User: What chemical problem does this site on bacterial cobalamin adenosyltransferase pose for an antibody Fv?

Target: MTKTVQQTTLHWEAALTVARGALLKGQELGIRVAVAVMDRGGNLLAFARDPGAPFHSAKIAEDKATTSAGFGLPTKQWWPVLEGMNSPGLLAGIAAVPRMVVFGGGVPVYVGQDCIAGVGVSGGSEEEDEICARAGLAAAGLTADPG

Starting Fv: VH: EVQLQESGPSLVKPSQTLSLTCSVTGDSISSPHRSWIRKFPGNKLEYMGYITSIGLIFYHPSLKSRISITRDTSKNQHYLQLSSVTTEDTATYYCANYSINYWGEGTLVTVSA VL: DIVLTQSPATLSVTPGDSVSLSCRASQSIYEYLHWYQQKSHESPRLLIKYAKTLHSGIPSRFSGSGSGTDFTLSINSVETEDFGMYFCQQDLNVFQTFGGGTKLEIK

Predicted complex (target, then binder):
């Protein structure tokens, strides 16, 4: 019986590079964002915030990062799937789950087939927030796509 | 590296159910996502739907009443079923990863009497 | 649905020519536009993600540009292996759509 596993996680220098890249993309787009990078366990690896970002954006960015790291999916994927389900209990209950975000702005980080982290951005539209997150990954030579 | 291969009958009669299997080879430690796409004669591509690594499913609304996407993680296989087919369902069917950055070889399914 | 219109439908060129292929979206899709190549009897191959990011292993003679509604795939000095079909695809949301394709053929 196997009793332990090895897990790859994101190095803190790469996480800081991601956060900085996302914030710089927000500046380019003319929006003020908070950026969080989380490992698969929901531990914060890096955080950066434009001082002009809304107060609530910090927690929302963390929750987007946590959600995407936990499920290995961009957070924008949740709502269309939930709308297609005939499960009133799930639909009503998912919003009450702590740290769960079902709208865009969070993306996973992949190395090969392994999701190793998540990036969350909040402060603009859902589309703009995701663009910032993906730009942050690109700055660090990382991808949100499984290999 | 993950490799994808579609399989199933190449000829299906109208009103029957089209059934295809997507087989996955290579390292499958992660729980992969899968998309299904078809290419009609005349080069029109249609995104049919996907299943996520955690079993959440999306179907294109135009197919929702006829389509079923399922998986068997123990066999590293994904399945597509399309019911009540017509000749308009004749196409090459592909499975792909979620982001569709790589595709299986594709399989031509002809619907005719 | 978001409609992607590719032009021209067919482009006939001599190897060594430089070409541009157009894809126009019916509404803004920001940078959520991707380009694929499909040669005869092959599966589609990803060339460009997010309008301008070259996919790993794709020759540098391919480049992408544009945002919003108007996008361009450029091939600098077409090579004989470049002939085939080219498709654009958008994934702004889960209702992904493809363009009708441009056939690049030898003159």
């Amino acid at each position: 019986m196997t009793k332990t596993v090895q897990q790859t996680t994101l190095h803190w220098e790469a996480a800081l590079t991601v956060a900085r890249g996302a914030l710089l993309k927000g500046q380019e787009l003319g929006i003020r964002v908070a950026v969080a990078v989380m490992d698969r366990g929901g531990n914060l690896l890096a955080f950066a915030r434009d001082p002009g970002a809304p107060f609530h954006s910090a927690k929302i960015a963390e929750d987007k990062a946590t959600t995407s790291a936990g499920f290995g999916l961009p957070t924008k994927q949740w709502w269309p799937v939930l709308e297609g389900m005939n499960s009133p209990g799930l639909l009503a209950g998912i919003a009450a789950v702590p740290r769960m975000v079902v709208f865009g702005g969070g993306v996973p980080v992949y190395v090969g087939q392994d999701c190793i982290a998540g990036v969350g951005v909040s402060g603009g539209s859902e589309e703009e927030d995701e663009i910032c997150a993906r730009a942050g990954l690109a700055a660090a030579g990382l991808t949100a796509d499984p290999g | 590296e993950v490799q994808l291969q579609e399989s199933g009958p190449s000829l299906v009669k109208p009103s029957q159910t089209l059934s295809l299997t997507c087989s996955v080879t290579g390292d499958s430690i992660s729980s992969p996502h899968r998309s299904w796409i078809r290419k009609f004669p005349g080069n029109k591509l249609e995104y049919m739907g996907y299943i996520t690594s955690i079993g959440l499913i999306f179907y294109h609304p135009s197919l929702k009443s006829r389509i079923s996407i399922t998986r068997d993680t123990s066999k590293n296989q994904h399945y597509l079923q399309l019911s009540s087919v017509t000749t308009e369902d004749t196409a090459t069917y592909y499975c792909a990863n979620y982001s569709i950055n790589y595709w299986g070889e594709g399989t031509l399914v002809t619907v005719s009497a | 649905d978001i409609v992607l219109t590719q032009s021209p439908a067919t482009l006939s060129v001599t190897p060594g020519d430089s070409v541009s292929l157009s894809c126009r979206a019916s509404q803004s899709i920001y940078e959520y536009l991707h380009w694929y190549q499909q040669k005869s009897h092959e599966s589609p191959r990803l060339l460009i993600k997010y309008a301008k990011t070259l996919h790993s292993g794709i020759p540098s003679r391919f480049s992408g540009s544009g945002s919003g509604t108007d996008f361009t795939l450029s091939i600098n000095s077409v090579e004989t292996e470049d002939f085939g079909m080219y498709f654009c695809q958008q994934d702004l949301n889960v209702f992904q759509t493809f363009g009708g394709g441009t056939k690049l053929e030898i003159k």

Reply: It mixes greasy and charged surface. The target's F71, L73, W78 and P80 lie around polar K76 and Q77, while I131 sits among E127, E130 and R134. A binder has to cover the hydrocarbon while accommodating its polar neighbours. All structures and outcomes here are predicted, and none is measured. Numbering is sequential along each chain, and residues without a heavy-chain or light-chain label are the target's.

User: The first mutant combines heavy-chain I29V, at a position off the interface, with light-chain Y30F, where tyrosine rests against E127 and I131. Is the predicted effect on affinity enhancing, neutral or detrimental?

Reply: Neutral, so the starting design remains the baseline. Valine grazes Q113, and phenylalanine keeps the ring contacts and adds E128. The hydroxyl probably contributes little.

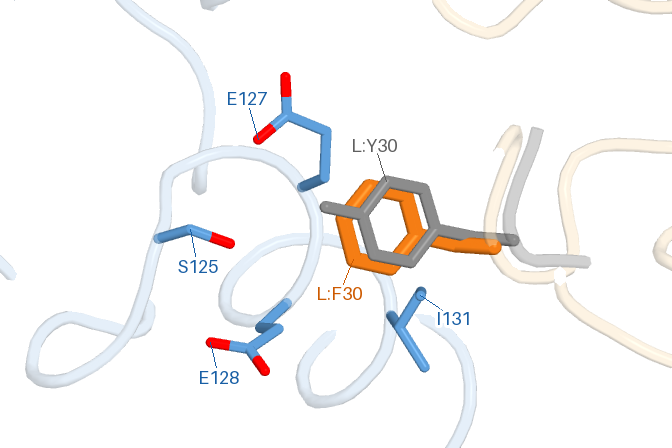
Light-chain Y30F near E127, E128 and I131, with the old side chain gray, the new one orange and target residues blue. The close-ups each come from a single predicted structure, whose polar contacts are dashed; only those that persist from model to model count as bonds in the text.

User: Heavy-chain F58Y changes a ring that skims P80. Light-chain Y32F changes one that lies on E130 and I131 and hydrogen-bonds to the E127 backbone. Is this mutant predicted to bind worse?

Reply: No, better, and it becomes the baseline. Heavy-chain Y58 settles onto P80, while light-chain F32 keeps its packing without the hydrogen bond. Heavy-chain Y50 gains V81 and a bond to the Q77 backbone, and heavy-chain L56 reaches M85. Closer packing may explain the gain, but this pair alone cannot assign credit.

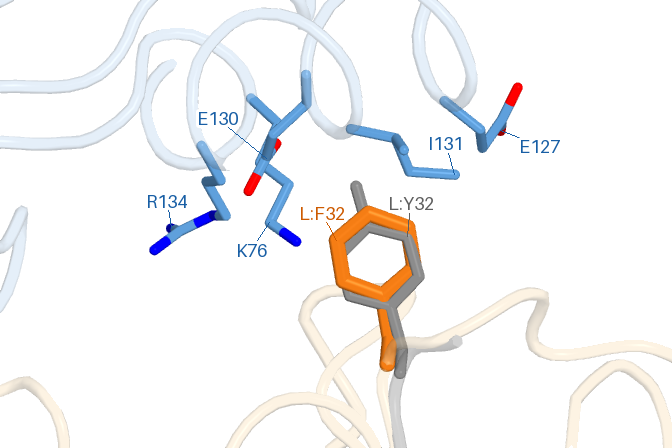
Light-chain Y32F beside E127, E130 and I131.

User: Take heavy-chain S30T and I54N with light-chain V94A. The serine has no lasting contact, the isoleucine touches F71, and the valine touches P80. Does the modelled binder become less sticky?

Reply: No, stickier in the prediction, and all three are kept. Threonine brushes Q113 and G147, asparagine only grazes F71, and alanine still covers P80. Heavy-chain H33 leaves L73 for P146 and a hydrogen bond to Y110. Heavy-chain L56 trades M85 for F71, and heavy-chain Y50 loses its backbone bond. The loops seem to reseat, with no single substitution clearly responsible.

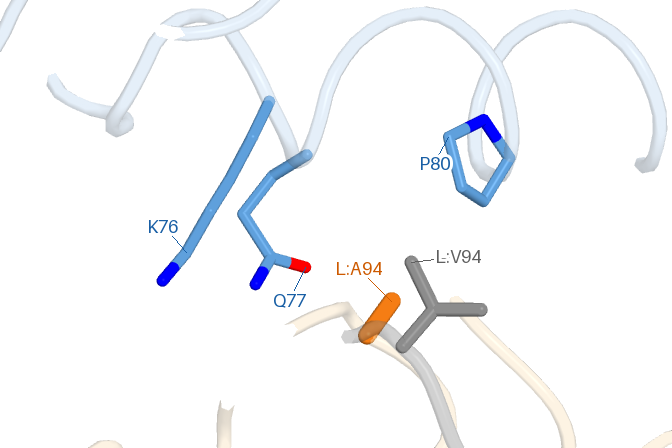
Light-chain V94A near K76, Q77 and P80.

User: Light-chain L92 hydrogen-bonds to K76 through its backbone. What is the predicted binding outcome of light-chain L92K?

Reply: An improvement, and it joins the baseline. Lysine keeps that bond, lies along E127 and forms a salt bridge with it, although heavy-chain L56 slips off L73. Pairing a positive charge with this acidic helix is the likely benefit.

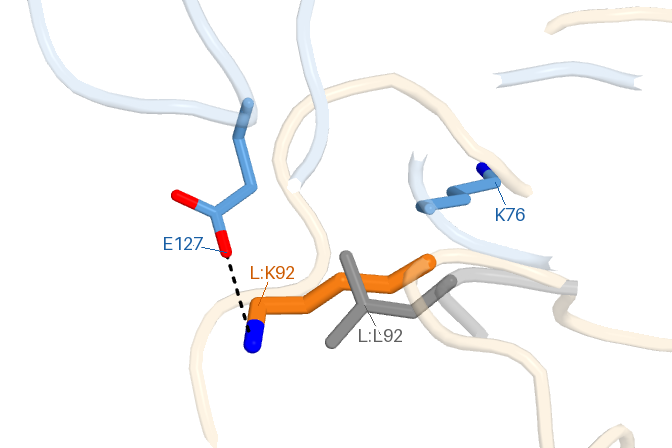
Light-chain L92K with K76 and E127.

User: How do heavy-chain S31G and P32V, with light-chain Y30F, affect the modelled bound state? The serine and proline graze Q113, and the tyrosine covers E127 and I131.

Reply: Its predicted stability is essentially unaltered, so the baseline stays. Glycine loses touch with Q113, valine leans into it, and phenylalanine covers what tyrosine did. The changes around Q113 may simply offset each other.

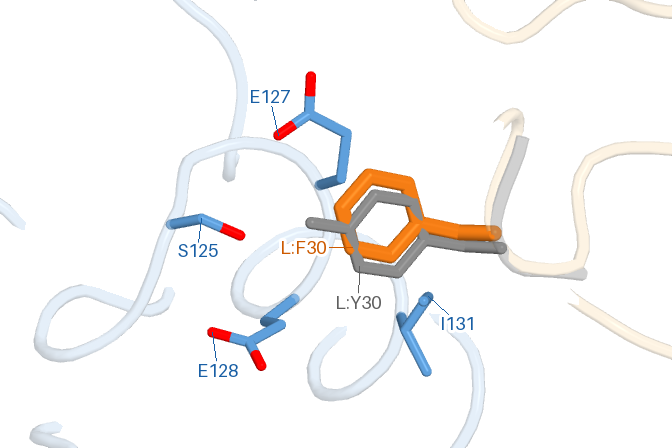
Light-chain Y30F among S125, E127, E128 and I131.

User: Are heavy-chain I29E and H33K expected to increase affinity? The isoleucine has no regular partner, and the histidine lightly touches Y110 and P146 in this baseline.

Reply: No, a decrease is expected, and both are dropped. Glutamate finds no partner. Lysine meets P146 and hydrogen-bonds to the G72 backbone, but heavy-chain Y98 loses L73. A charge may be costly in that partly hydrophobic spot, or glutamate may unsettle the loop.

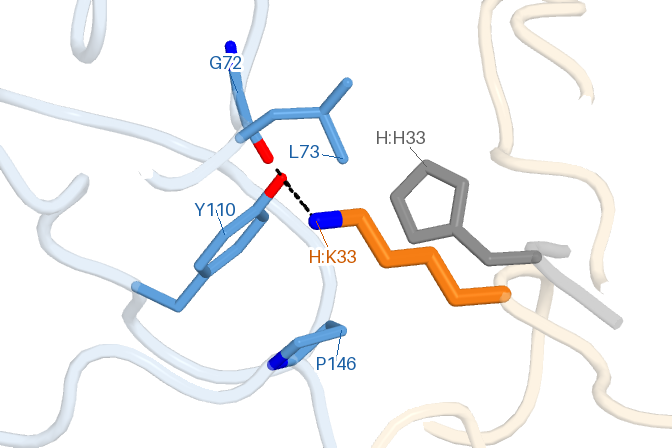
Heavy-chain H33K near G72, L73, Y110 and P146.

User: Heavy-chain N101 makes no persistent contact with the target. How would you classify the predicted effect of heavy-chain N101D?

Reply: Neutral, and it is not retained. Heavy-chain L56 regains L73, but aspartate stays clear of the target, probably too distant for its charge to matter.

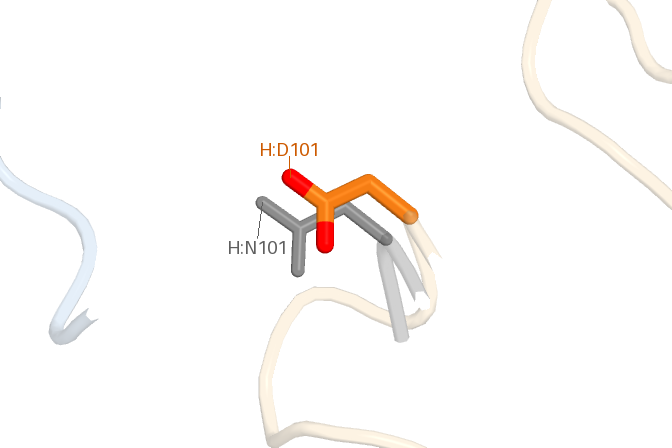
Heavy-chain N101D, with no target residue close enough to be drawn.

User: Consider heavy-chain I29K, T30S and S31D. Here only the original serine reaches the target, brushing Q113. Is this mutant predicted to bind worse than the baseline?

Reply: No, about equally, so the baseline holds. Lysine makes no contact, the new serine bonds to Q113 through backbone and side chain, and aspartate skims Q113 and G147. Exposed hydrogen bonds may gain little because they replace bonds to water.

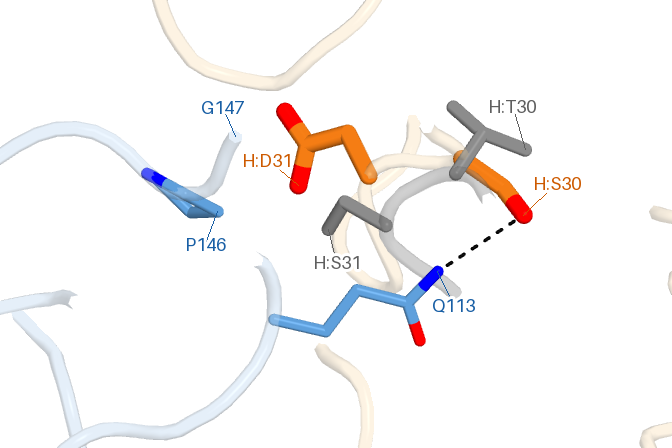
Heavy-chain S31D and T30S near Q113, P146 and G147.

User: Another mutant joins heavy-chain I29K and G55N with light-chain F95P. None of the original residues holds a contact with the target. Is the binder predicted to become less sticky?

Reply: No, it is predicted to be stickier, and all three enter the baseline. The lysine's backbone hydrogen-bonds to Q113, while asparagine and proline stay off the target. Heavy-chain S99 bonds to D145 and heavy-chain L56 recovers L73, though light-chain K92 loses its bond to K76. Altered loop shape is a plausible cause. The same lysine brought no gain in the previous combination, so it cannot take the credit alone.

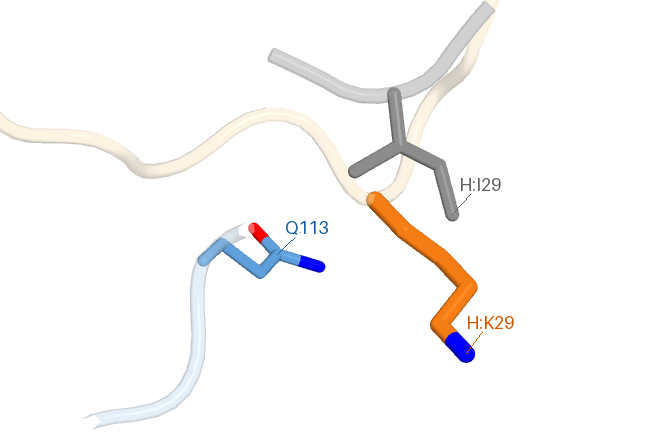
Heavy-chain I29K beside Q113.

User: Heavy-chain H33 now hydrogen-bonds to Y110 and sits against P146. What binding outcome is predicted for heavy-chain H33W?

Reply: No meaningful shift, so histidine stays. Tryptophan covers L73 and P146 but gives up the Y110 bond, while heavy-chain T52 loses L73 and heavy-chain L56 loses F71. The larger ring apparently gains about as much as it displaces.

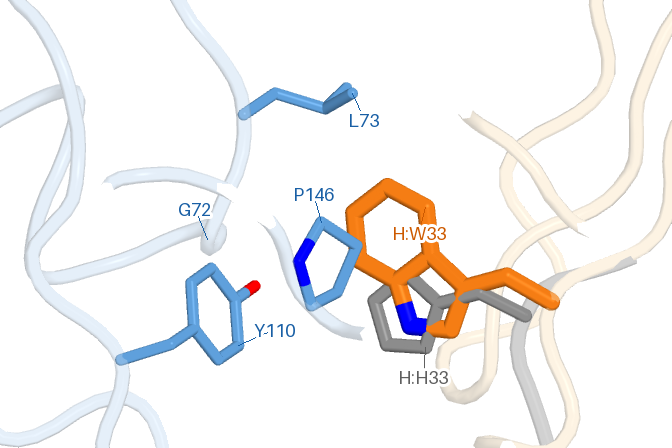
Heavy-chain H33W among G72, L73, Y110 and P146.

User: What do heavy-chain T52I and light-chain Y30W do to the modelled bound state? Threonine touches L73, and tyrosine lies over E127 and I131.

Reply: They are predicted to destabilise it, and neither is kept. Isoleucine still meets L73, and tryptophan adds E128. Heavy-chain H33 presses against Y110, but heavy-chain L56 comes away from L73. Extra bulk at either position may disturb the fit, though the contacts do not clearly explain the loss.

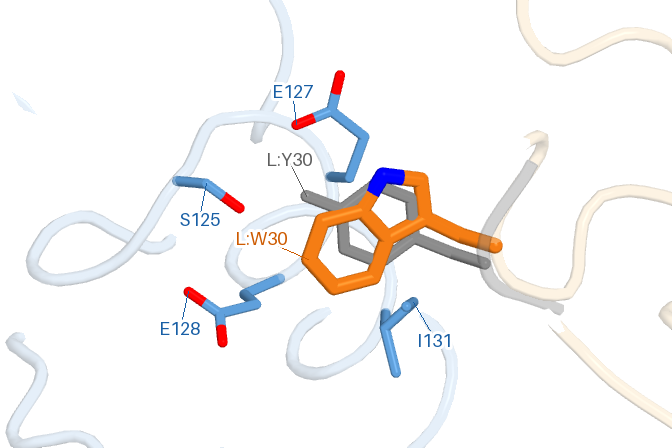
Light-chain Y30W near E127, E128 and I131.

User: Heavy-chain Y50 contacts L73 and V81 and hydrogen-bonds to Q77. Is heavy-chain Y50R expected to raise affinity?

Reply: No, little change is expected, and tyrosine remains. Arginine keeps the Q77 bond without the hydrophobic contacts. Heavy-chain H33 loses its Y110 bond and heavy-chain T52 leaves L73, but heavy-chain Y98 gains a bond to Q77, which may compensate.

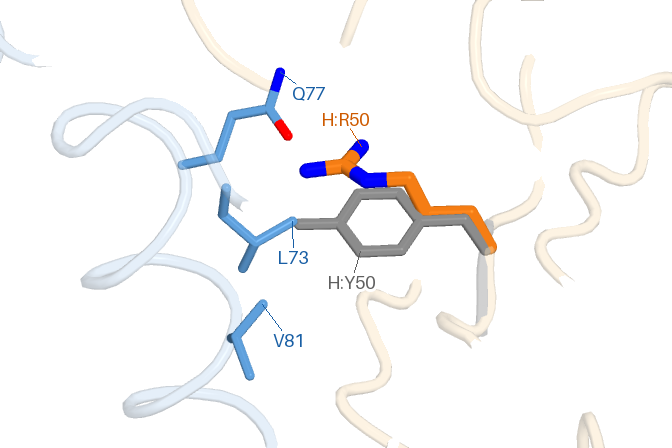
Heavy-chain Y50R with L73, Q77 and V81.

User: Heavy-chain Y102 rests against G147 and hydrogen-bonds to its backbone. Is heavy-chain Y102F predicted to be enhancing, neutral or detrimental?

Reply: Neutral, leaving the baseline unchanged. Phenylalanine loses contact with the target altogether. G147 ends the chain shown and may be too mobile to offer much of an anchor.

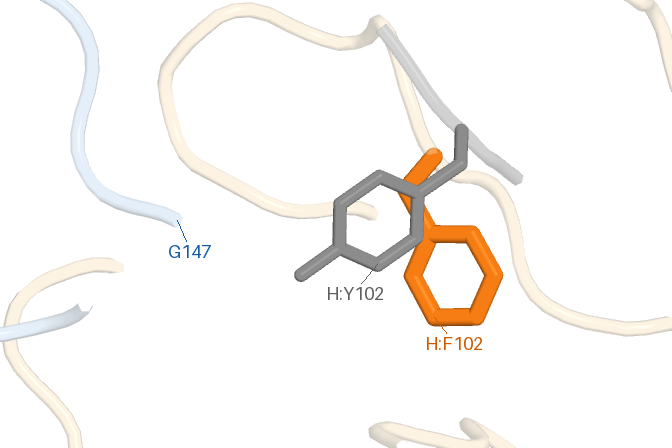
Heavy-chain Y102F near G147.

User: Light-chain F32 lies against E127, E130 and I131. Is the light-chain F32Y mutant predicted to bind worse?

Reply: Yes, worse, so phenylalanine stays. Tyrosine keeps those contacts and restores the hydrogen bond to the E127 backbone. That bond probably fails to repay the cost of stripping water from the hydroxyl. This isolated reversal suggests that light-chain Y32F contributed to the earlier gain.

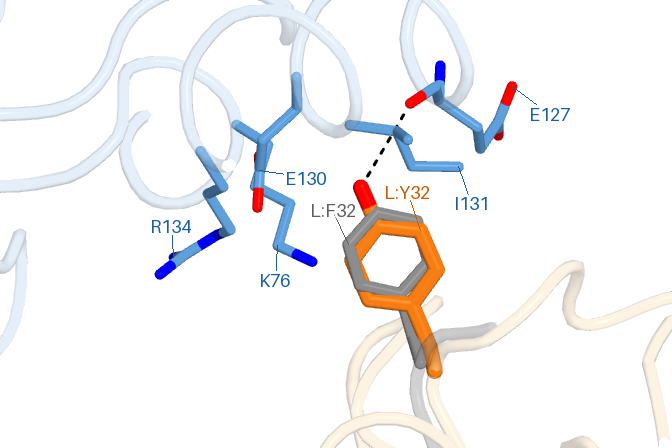
Light-chain F32Y beside E127, E130 and I131.

User: Which design comes out best overall?

Reply: The baseline carrying heavy-chain I29K, S30T, I54N, G55N and F58Y with light-chain Y32F, L92K, V94A and F95P. Its predicted binding is far better than the starting design's, and its interface is modelled with confidence.

Final Fv: VH: EVQLQESGPSLVKPSQTLSLTCSVTGDSKTSPHRSWIRKFPGNKLEYMGYITSNNLIYYHPSLKSRISITRDTSKNQHYLQLSSVTTEDTATYYCANYSINYWGEGTLVTVSA VL: DIVLTQSPATLSVTPGDSVSLSCRASQSIYEFLHWYQQKSHESPRLLIKYAKTLHSGIPSRFSGSGSGTDFTLSINSVETEDFGMYFCQQDKNAPQTFGGGTKLEIK

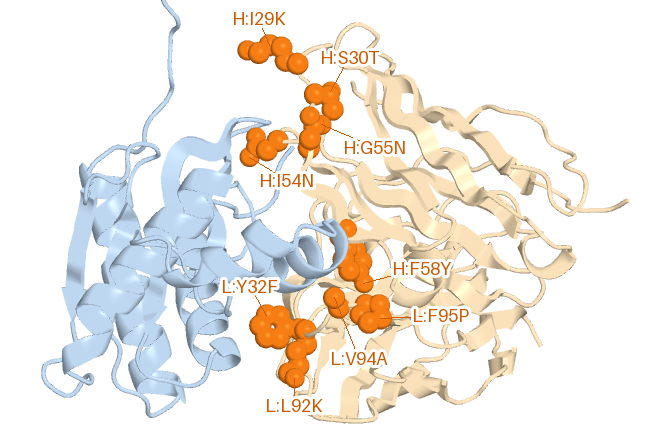
The whole final complex, with the target pale blue, the binder pale orange and side chains that differ from the start as orange spheres.

User: What does this target want from a binder?

Reply: The predictions most clearly favor lysine at light-chain 92 to pair with E127, and phenylalanine at light-chain 32 against E127, E130 and I131. Tyrosine or phenylalanine suits light-chain 30, and light-chain Y50 holds R134.

Heavy-chain Y50, T52, L56 and Y98 cover the hydrophobic patch around L73, while heavy-chain Y58 and light-chain A94 flank P80. Heavy-chain 33 accepts histidine or tryptophan against P146, and heavy-chain 50 tolerates arginine, which keeps the Q77 bond. Peripheral hydrogen bonds to Q113 and G147 appear to count for little by themselves.

The predictions argue against a hydroxyl at light-chain 32. They also disfavor glutamate at heavy-chain 29 combined with lysine at heavy-chain 33, and isoleucine at heavy-chain 52 combined with tryptophan at light-chain 30, though neither pair is separated. Overall they favor snug packing and a well-placed charge over added bulk or extra hydrogen bonds.